# Shaping a minibinder against a peroxiredoxin

Our target was a peroxiredoxin from Actinomycetes: MPTRTARTSWSGGLQDGSGQVELVSSGVGKYDVSFPKRAADNADGTTSPEELIAAAHSSCYSMALSGQIGNAGGTVQSLDTTADVTLSPARPAASASPRSS

We began with this 91-residue minibinder: DKLVSFLFLSLQIIAKYQARAVLAKSEKERERQERLFRNEYNRAAEEYGVEAIVTIDLKSPSGIWDQFLRDKRTGRTMTSKMTKNFSYKRN

The site had two parts. Binder helix 1 lay along a target helix spanning Ile53 to Ala72, while binder strand 3 paired with a target strand running from Gly74 to Ser88. Nobody measured binding: every structure and effect here came from computational prediction. Each mutant was built on the best design so far, the incumbent, and compared with it.

## 1. Leu7Ile + Ala15Asn + Phe86His

In helix 1, Leu7 touched target His57, and Ala15 touched target Ala64 and Leu65. On strand 3, Phe86 met target Leu65, Ile69 and Leu79.

Following these mutations, the predicted complex was far less stable, with no reliable binding arrangement. Placing polar groups against two greasy patches may have been costly.

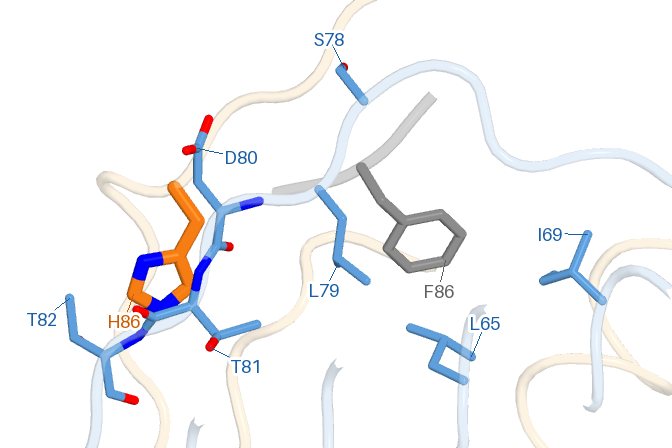
Phe86His, overlaid on the earlier pose near target Leu65, Ile69 and Leu79, with the old side chain gray, the new one orange and target residues blue. In every panel, a dashed line is a polar contact in that particular model; the description keeps to bonds found in a majority of the models.

## 2. Ser80Thr + Ser87Asn

On strand 3, Ser80 grazed target His57, Asp84 and Val85. Ser87 paired through its backbone with target Gln77 and Ser78 and made further hydrogen bonds to Ser78.

This mutant preserved predicted binding. Thr80 stayed peripheral, while Asn87 kept the pairing and some bonding to target Ser78, as one might expect of conservative swaps. We kept the incumbent.

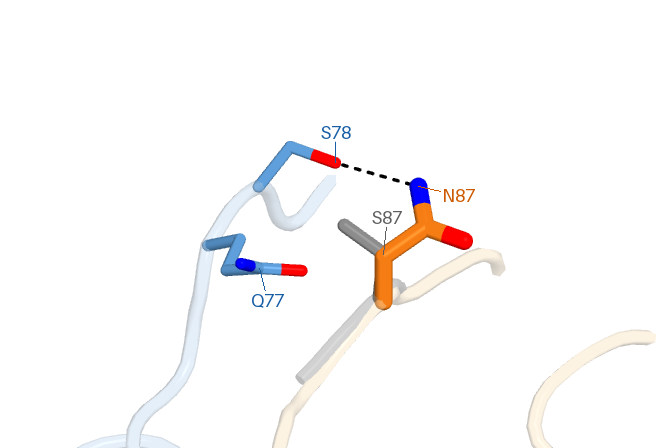
Ser87Asn beside target Gln77 and Ser78.

## 3. Ala15Arg + Lys16His + Asn91Thr

Ala15 faced target Ala64 and Leu65, and Lys16 leaned on target Gln68. The binder's last residue, Asn91, hydrogen-bonded to target Gly73, Gly74 and Thr75.

For this binder, the combination greatly hindered predicted binding, leaving no trustworthy placement. A long, charged arginine plausibly fitted badly between the helices, though the other mutations may have contributed.

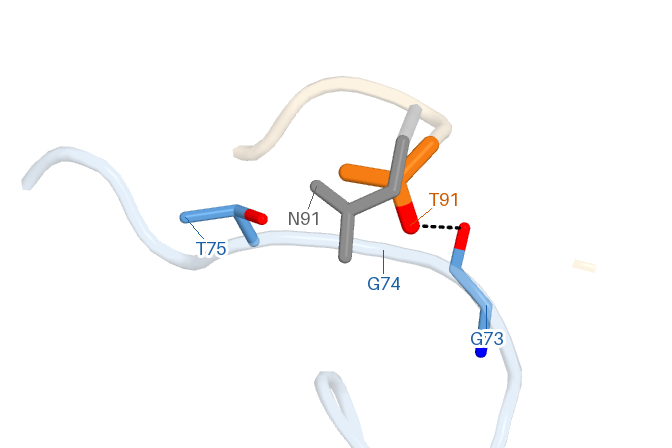
Asn91Thr beside target Gly73, Gly74 and Thr75.

## 4. Val4Ile + Leu11Ile

Early in helix 1, Val4 scarcely reached target Ile53, while Leu11 rested on target His57, Cys60 and Tyr61.

By prediction, this variant may well bind more tightly than the incumbent, which it replaced. Ile4, one carbon longer, now packed against target Ile53, and Ile11 kept leucine's partners. The extra hydrophobic contact could explain the gain, but neither mutation was tried alone.

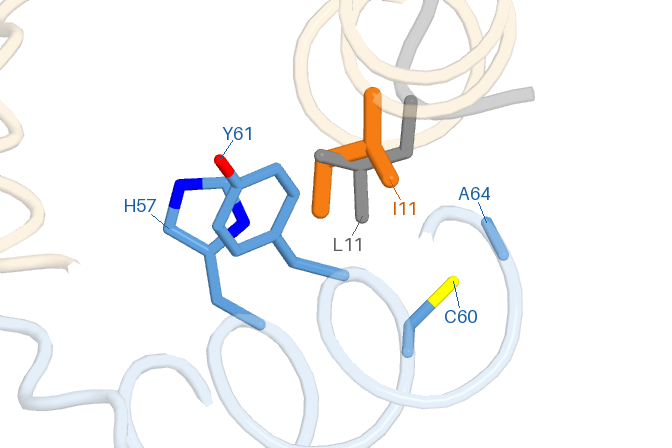
Leu11Ile among target His57, Cys60, Tyr61 and Ala64.

## 5. Thr74Glu + Met82Arg

Thr74, in a binder loop, brushed target Ala90. Met82 reached from strand 3 to target His57, Ser58, Tyr61 and Ala83.

The predicted verdict was a severely impaired binder with no dependable pose. I suspect the cost of burying arginine's charge where a neutral methionine had nestled, although Glu74 cannot be cleared.

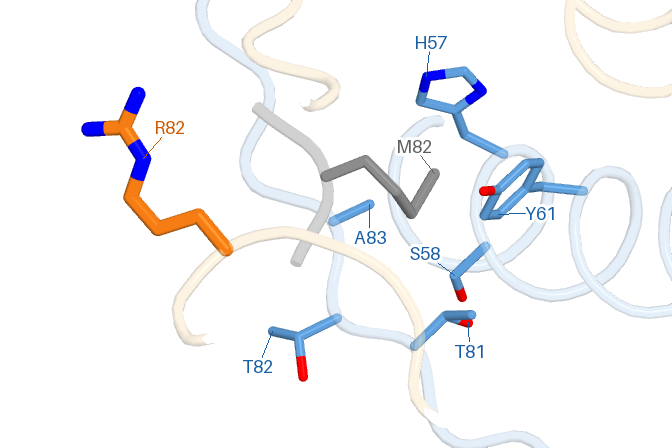
Met82Arg, overlaid on the earlier pose near target His57, Ser58, Tyr61 and Ala83.

## 6. Phe8Ser + Trp65Leu

Phe8 in helix 1 covered target Ala56, His57 and Cys60. Trp65 on strand 2 touched target His57 and Tyr61, hydrogen-bonding to the latter.

After both mutations, the modelled complex was about equally stable. Ser8 had no lasting target contact, Leu65 still met target Tyr61, and binder Ser80 gained a hydrogen bond to target His57. Neither aromatic seemed essential, but the incumbent stayed.

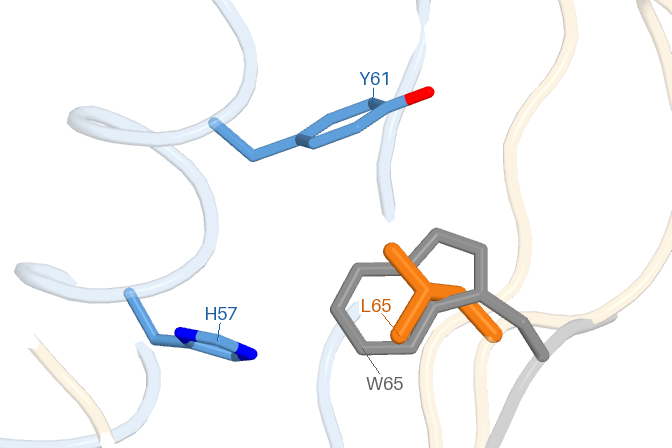
Trp65Leu beside target His57 and Tyr61.

## 7. Gln18Met + Phe68Met

Gln18 in helix 1 hydrogen-bonded to target Tyr61 and touched target Leu65. Phe68 on strand 2 had no consistent target partner.

In this mutant, predicted binding diminished. Met18 packed against both of glutamine's partners without the hydrogen bond, Met68 stayed off the interface, and binder Lys81 lost a salt bridge to target Asp84. Tyrosine's hydroxyl may prefer a polar neighbour.

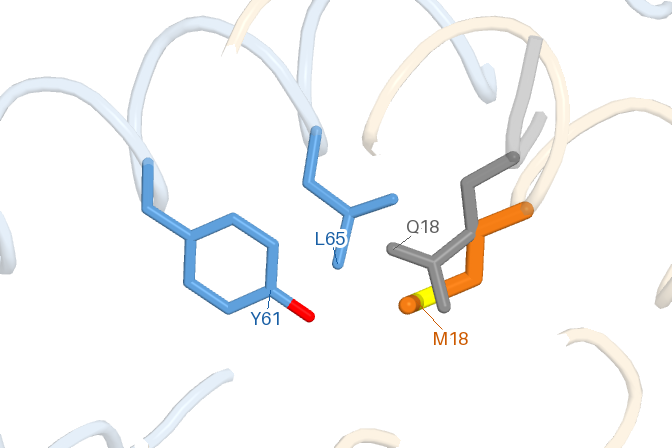
Gln18Met beside target Tyr61 and Leu65.

## 8. Ala15Asp + Ser87Val

Ala15 sat against target Ala64 and Leu65, while Ser87 bonded to target Gln77 and Ser78.

Together, these mutations hindered predicted binding. Asp15 added contact with target Tyr61 and a hydrogen bond to the target Leu65 backbone, but binder Lys16 left target Gln68. Val87 kept the strand pairing and touched target Gln77, losing serine's extra bonds. Stripping water from a carboxylate at 15 probably cost more than its contacts repaid.

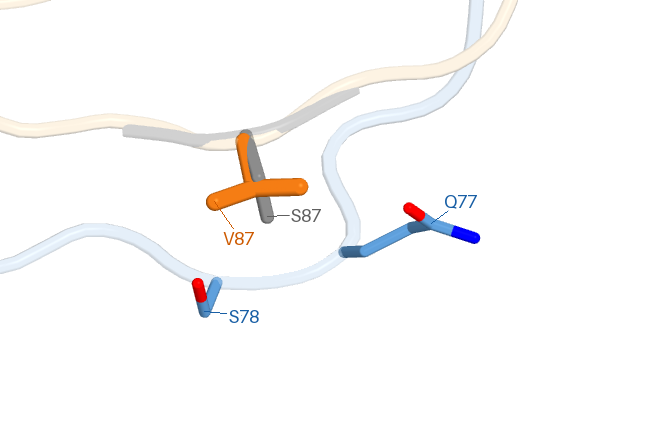
Ser87Val beside target Gln77 and Ser78.

## 9. Ile14His + Leu23Ala + Phe68Gln

In helix 1, Ile14 skimmed target Tyr61, and Leu23 covered target Ile69, Ala72 and Gly74. Phe68 lay away from the interface.

The prediction was that this variant may well bind less tightly than the incumbent. His14 hydrogen-bonded to target Tyr61, but binder Gln18 and Trp65 stopped doing so. Ala23 only grazed target Ala72, and Gln68 of the binder found no partner. Lost packing and competition for the tyrosine could both have mattered.

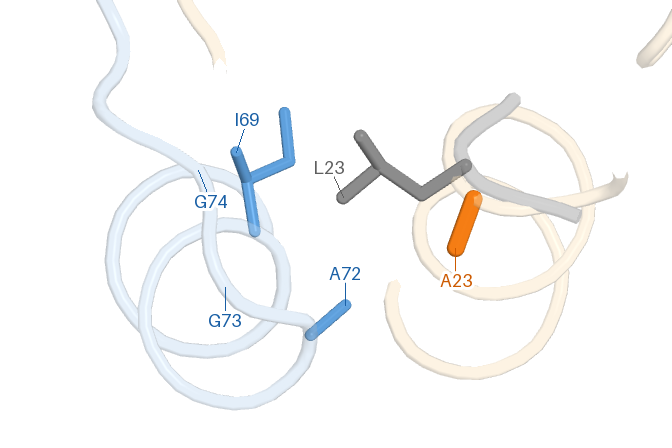
Leu23Ala near target Ile69, Ala72 and Gly74.

## 10. Phe68Leu + Asn91Asp

Phe68 again offered no regular target contact, whereas Asn91 held target Gly73, Gly74 and Thr75.

Our predicted verdict was an equivalent binder, so the incumbent remained. Binder Leu68 stayed clear of the target. Asp91 lost the hydrogen bond to target Gly74 but kept the rest, probably because aspartate closely matches asparagine in shape.

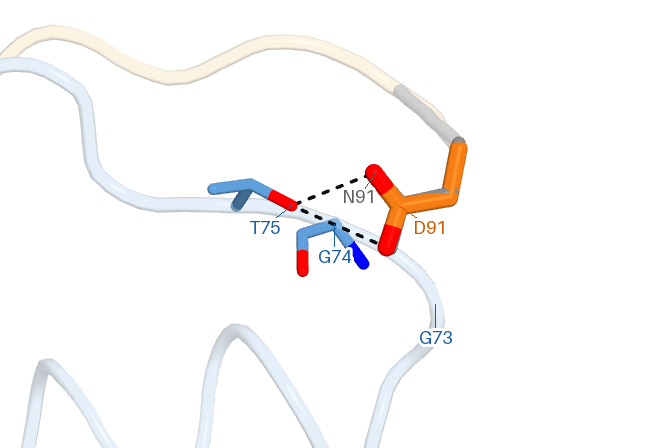
Asn91Asp beside target Gly73, Gly74 and Thr75.

## 11. Ser80Ala + Lys81Arg + Lys84Ile

Along strand 3, Ser80 lightly touched target His57, Asp84 and Val85. Lys81 formed a salt bridge and backbone pairing with target Asp84, and Lys84 grazed target Tyr61 and Asp80.

With these mutations, the predicted complex was more stable, and this became the incumbent. Ala80 remained peripheral, and Arg81 kept only the backbone pairing. Ile84 packed on target Tyr61, as binder Ile14 and Ala15 now did too, though Trp65 lost its hydrogen bond there. Better hydrophobic enclosure of that ring was a plausible cause, without proving any one mutation responsible.

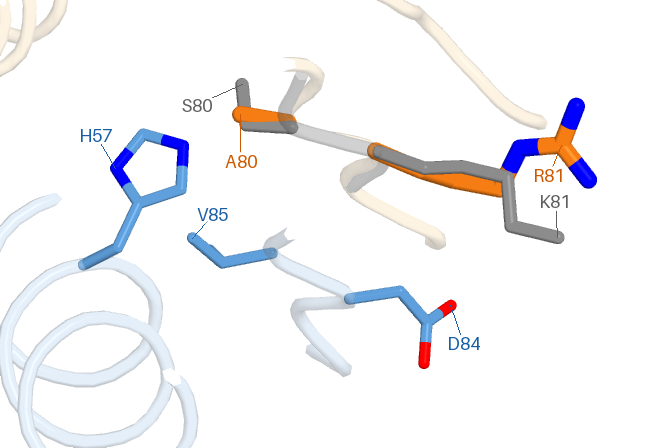
Lys81Arg and Ser80Ala near target His57, Asp84 and Val85.

## 12. Lys16Ile + Gly75Ala + Lys89Asn

Lys16 rested on target Gln68. At opposite ends of strand 3, Gly75 brushed target Arg91, and Lys89 paired with and packed on target Thr75.

This mutant's predicted binding was sharply diminished. Ile16 only skimmed target Ala64. Ala75 now paired with target Thr75 and Gln77, while Asn89 lay near target Ala90. That exchange of ends suggested a reversed strand, though the contacts did not reveal why.

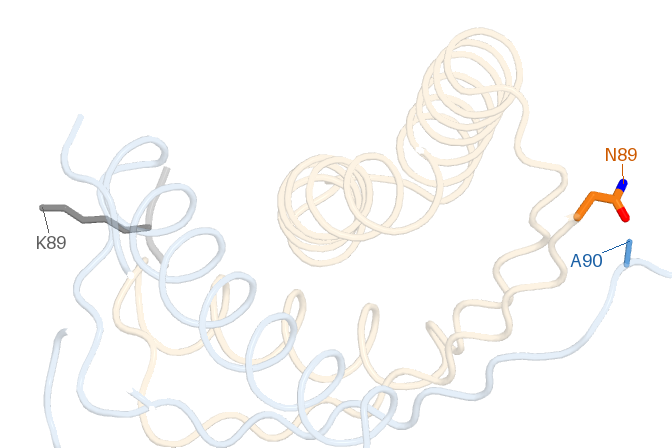
Lys89Asn near target Ala90, with the old binder overlaid on the new pose.

## 13. Trp65Leu + Arg81Tyr

Trp65 packed against target Tyr61, and Arg81 paired through its backbone with target Asp84.

For this binder, the pair was predicted to be binding-neutral, and we did not adopt it. Leu65 still reached target Tyr61, while Tyr81 kept the pairing and added packing on target Asp84. Position 81 apparently needed no positive charge.

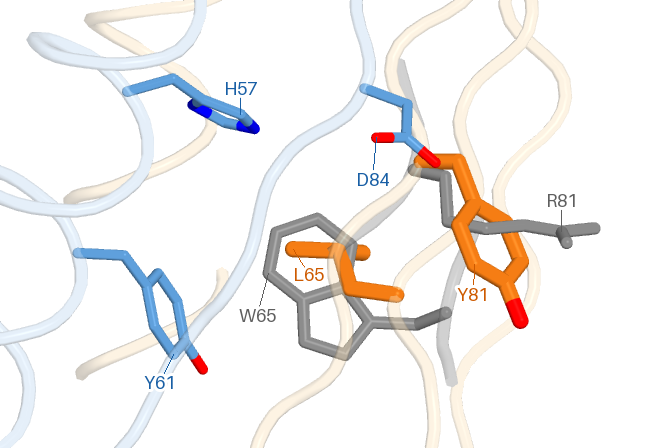
Arg81Tyr and Trp65Leu near target His57, Tyr61 and Asp84.

## 14. Trp65Ile + Ser87Arg

Trp65 lay on target Tyr61, and Ser87 supplemented its strand pairing with hydrogen bonds to target Ser78.

As modelled, this variant may well bind as tightly as the incumbent, which stayed. Ile65 retained the tyrosine contact, and Arg87 kept only the backbone pairing. Serine's extra bonds therefore looked dispensable.

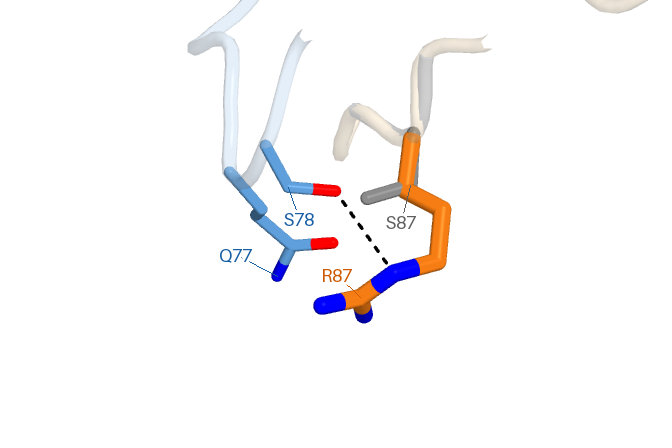
Ser87Arg beside target Gln77 and Ser78.

## 15. Ala19Phe + Leu23Thr + Tyr88Asn

In helix 1, Ala19 met target Gln68 and Ile69, and Leu23 met target Ile69, Ala72 and Gly74. Tyr88 on strand 3 brushed target Ile69 and Thr75 through Gln77.

The verdict from prediction was a badly impaired binder that could not be placed reliably. All three positions bordered target Ile69, so crowding at 19 and lost hydrophobic cover at 23 and 88 may have compounded each other.

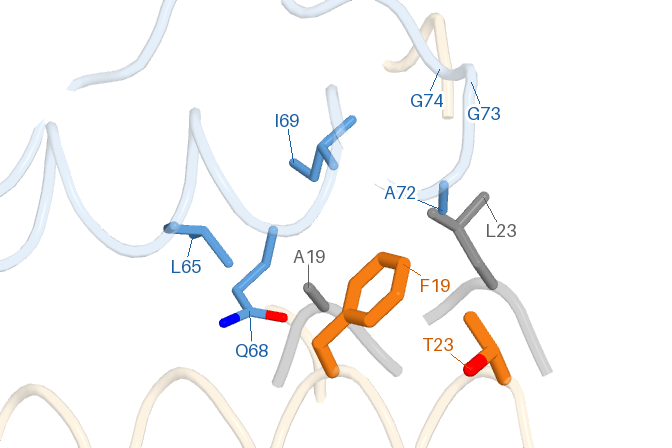
Ala19Phe and Leu23Thr near target Gln68, Ile69, Ala72 and Gly74.

## 16. Glu51Asp + Phe86Leu

Glu51 on strand 1 had no persistent target contact. Phe86 packed on target Leu65 and Leu79.

Following the two mutations, the computed complex was about as stable, leaving the incumbent in place. Asp51 stayed uninvolved, and Leu86 packed on target Val76 and Leu79. This patch seemed to need hydrophobicity more than an aromatic ring.

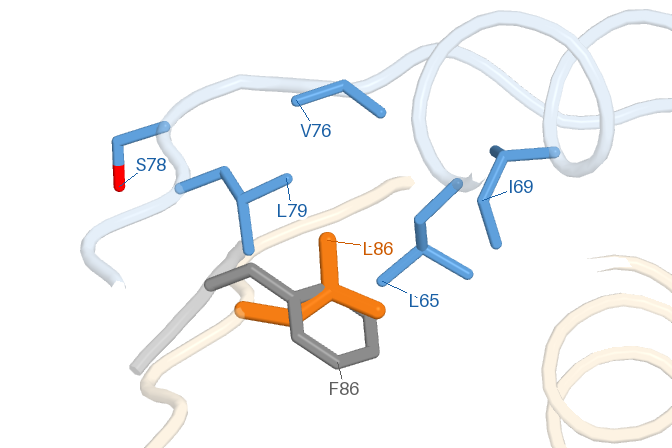
Phe86Leu among target Leu65, Ile69, Val76 and Leu79.

## 17. Ala15Trp + Ala80Ser + Arg81Tyr

Ala15 now touched target Tyr61, Ala64 and Leu65. Ala80 skimmed target His57, Asp84 and Val85, and Arg81 paired with target Asp84.

The mutant showed greatly diminished predicted binding. Trp15 spread onto target Cys60 and Gln68, but binder Phe8, Ile11 and Lys16 each lost packing. Ser80 stayed marginal, and Tyr81 packed on target Asp84. Both had been tolerated earlier, so the likeliest explanation was tryptophan wedging the helices apart.

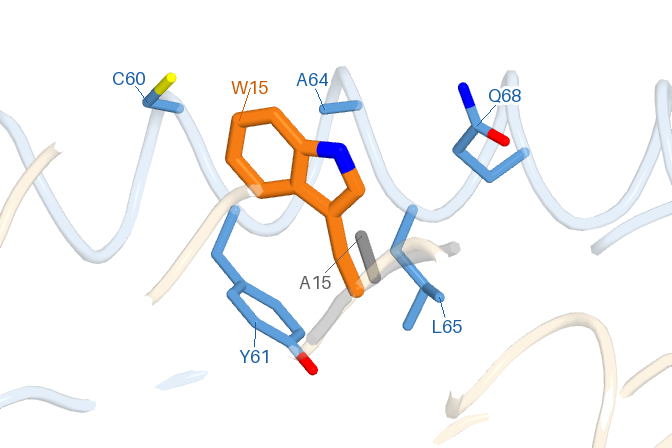
Ala15Trp among target Cys60, Tyr61, Ala64, Leu65 and Gln68.

## 18. Arg70Glu + Thr74Ile + Ala80Ile

Arg70 on strand 2 grazed target Arg91, and Thr74 grazed target Ala90 and Arg91. Ala80 only just reached target His57, Asp84 and Val85.

This set was binding-neutral in the prediction and was not kept. Glu70 and Ile74 stayed at the fringe. Ile80 packed on target His57 and Val85, but binder Arg76 and Met82 lost contact with target Ala90 and Ser58, respectively, perhaps cancelling the gain.

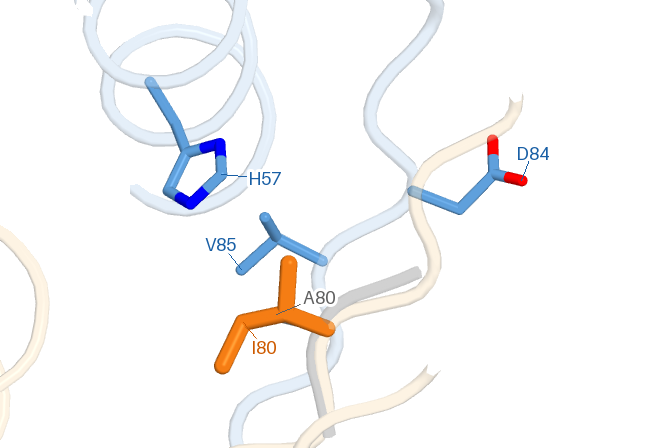
Ala80Ile near target His57, Asp84 and Val85.

## 19. Phe86Leu + Ser87Arg

Phe86 lay against target Leu65 and Leu79, and Ser87 bonded to target Gln77 and Ser78.

Judged by prediction, this variant may well bind as tightly as the incumbent, which we retained. Leu86 packed on target Ile69, Val76 and Leu79, and Arg87 maintained the backbone pairing. Keeping both hydrophobic cover and strand alignment apparently sufficed.

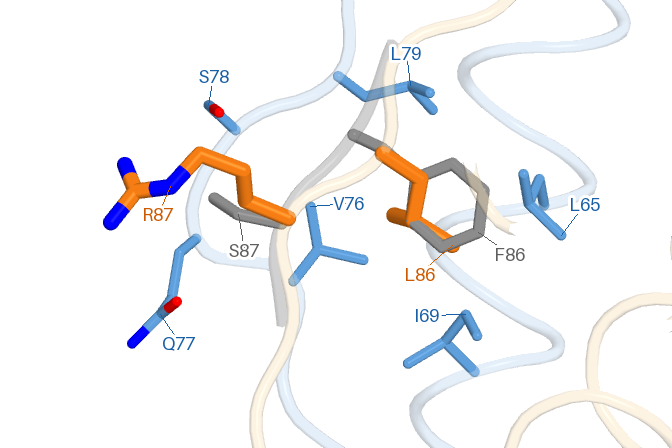
Phe86Leu and Ser87Arg near target Ile69, Val76, Gln77, Ser78 and Leu79.

## What this target wants from a binder

The best design came from mutant 11 and carried Val4Ile + Leu11Ile + Ser80Ala + Lys81Arg + Lys84Ile. It was predicted to bind better than the start, with a confidently modelled interface.

Its sequence was: DKLISFLFLSIQIIAKYQARAVLAKSEKERERQERLFRNEYNRAAEEYGVEAIVTIDLKSPSGIWDQFLRDKRTGRTMTARMTINFSYKRN

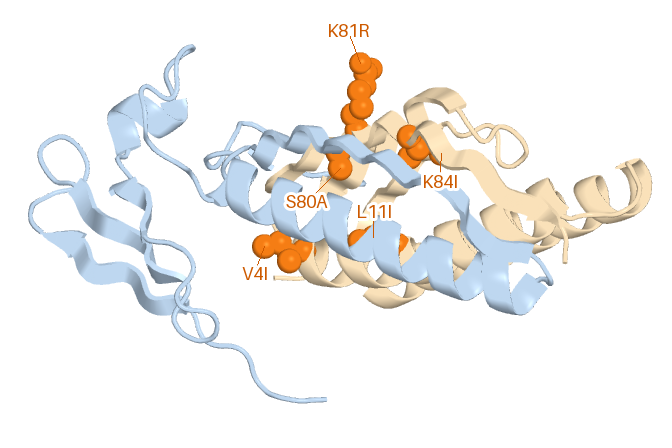
The final complex, with the target pale blue, the binder pale orange and side chains differing from the start as orange spheres.

Most mutations travelled in groups, so the lessons for single positions remain inferences. Along binder helix 1, the predictions favored isoleucines at 4 and 11, small alanines at 15 and 19, and leucine at 23. Around target Tyr61, they favored a hydrogen-bonding Gln18 amid hydrophobic side chains at 11, 14, 65 and 84.

On binder strand 3, they favored intact backbone pairing, methionine at 82, and phenylalanine or leucine at 86. Positions 80, 81 and 87 accepted varied side chains, and 65 accepted smaller hydrophobic ones.

The predictions argued against bulk or polarity at binder position 15, bulk at 19, shortening 23, and charged or polar groups at 82 and 86. Above all, they favored a snug hydrophobic fit beside a correctly aligned strand, and gave little reward for new contacts made at a neighbour's expense.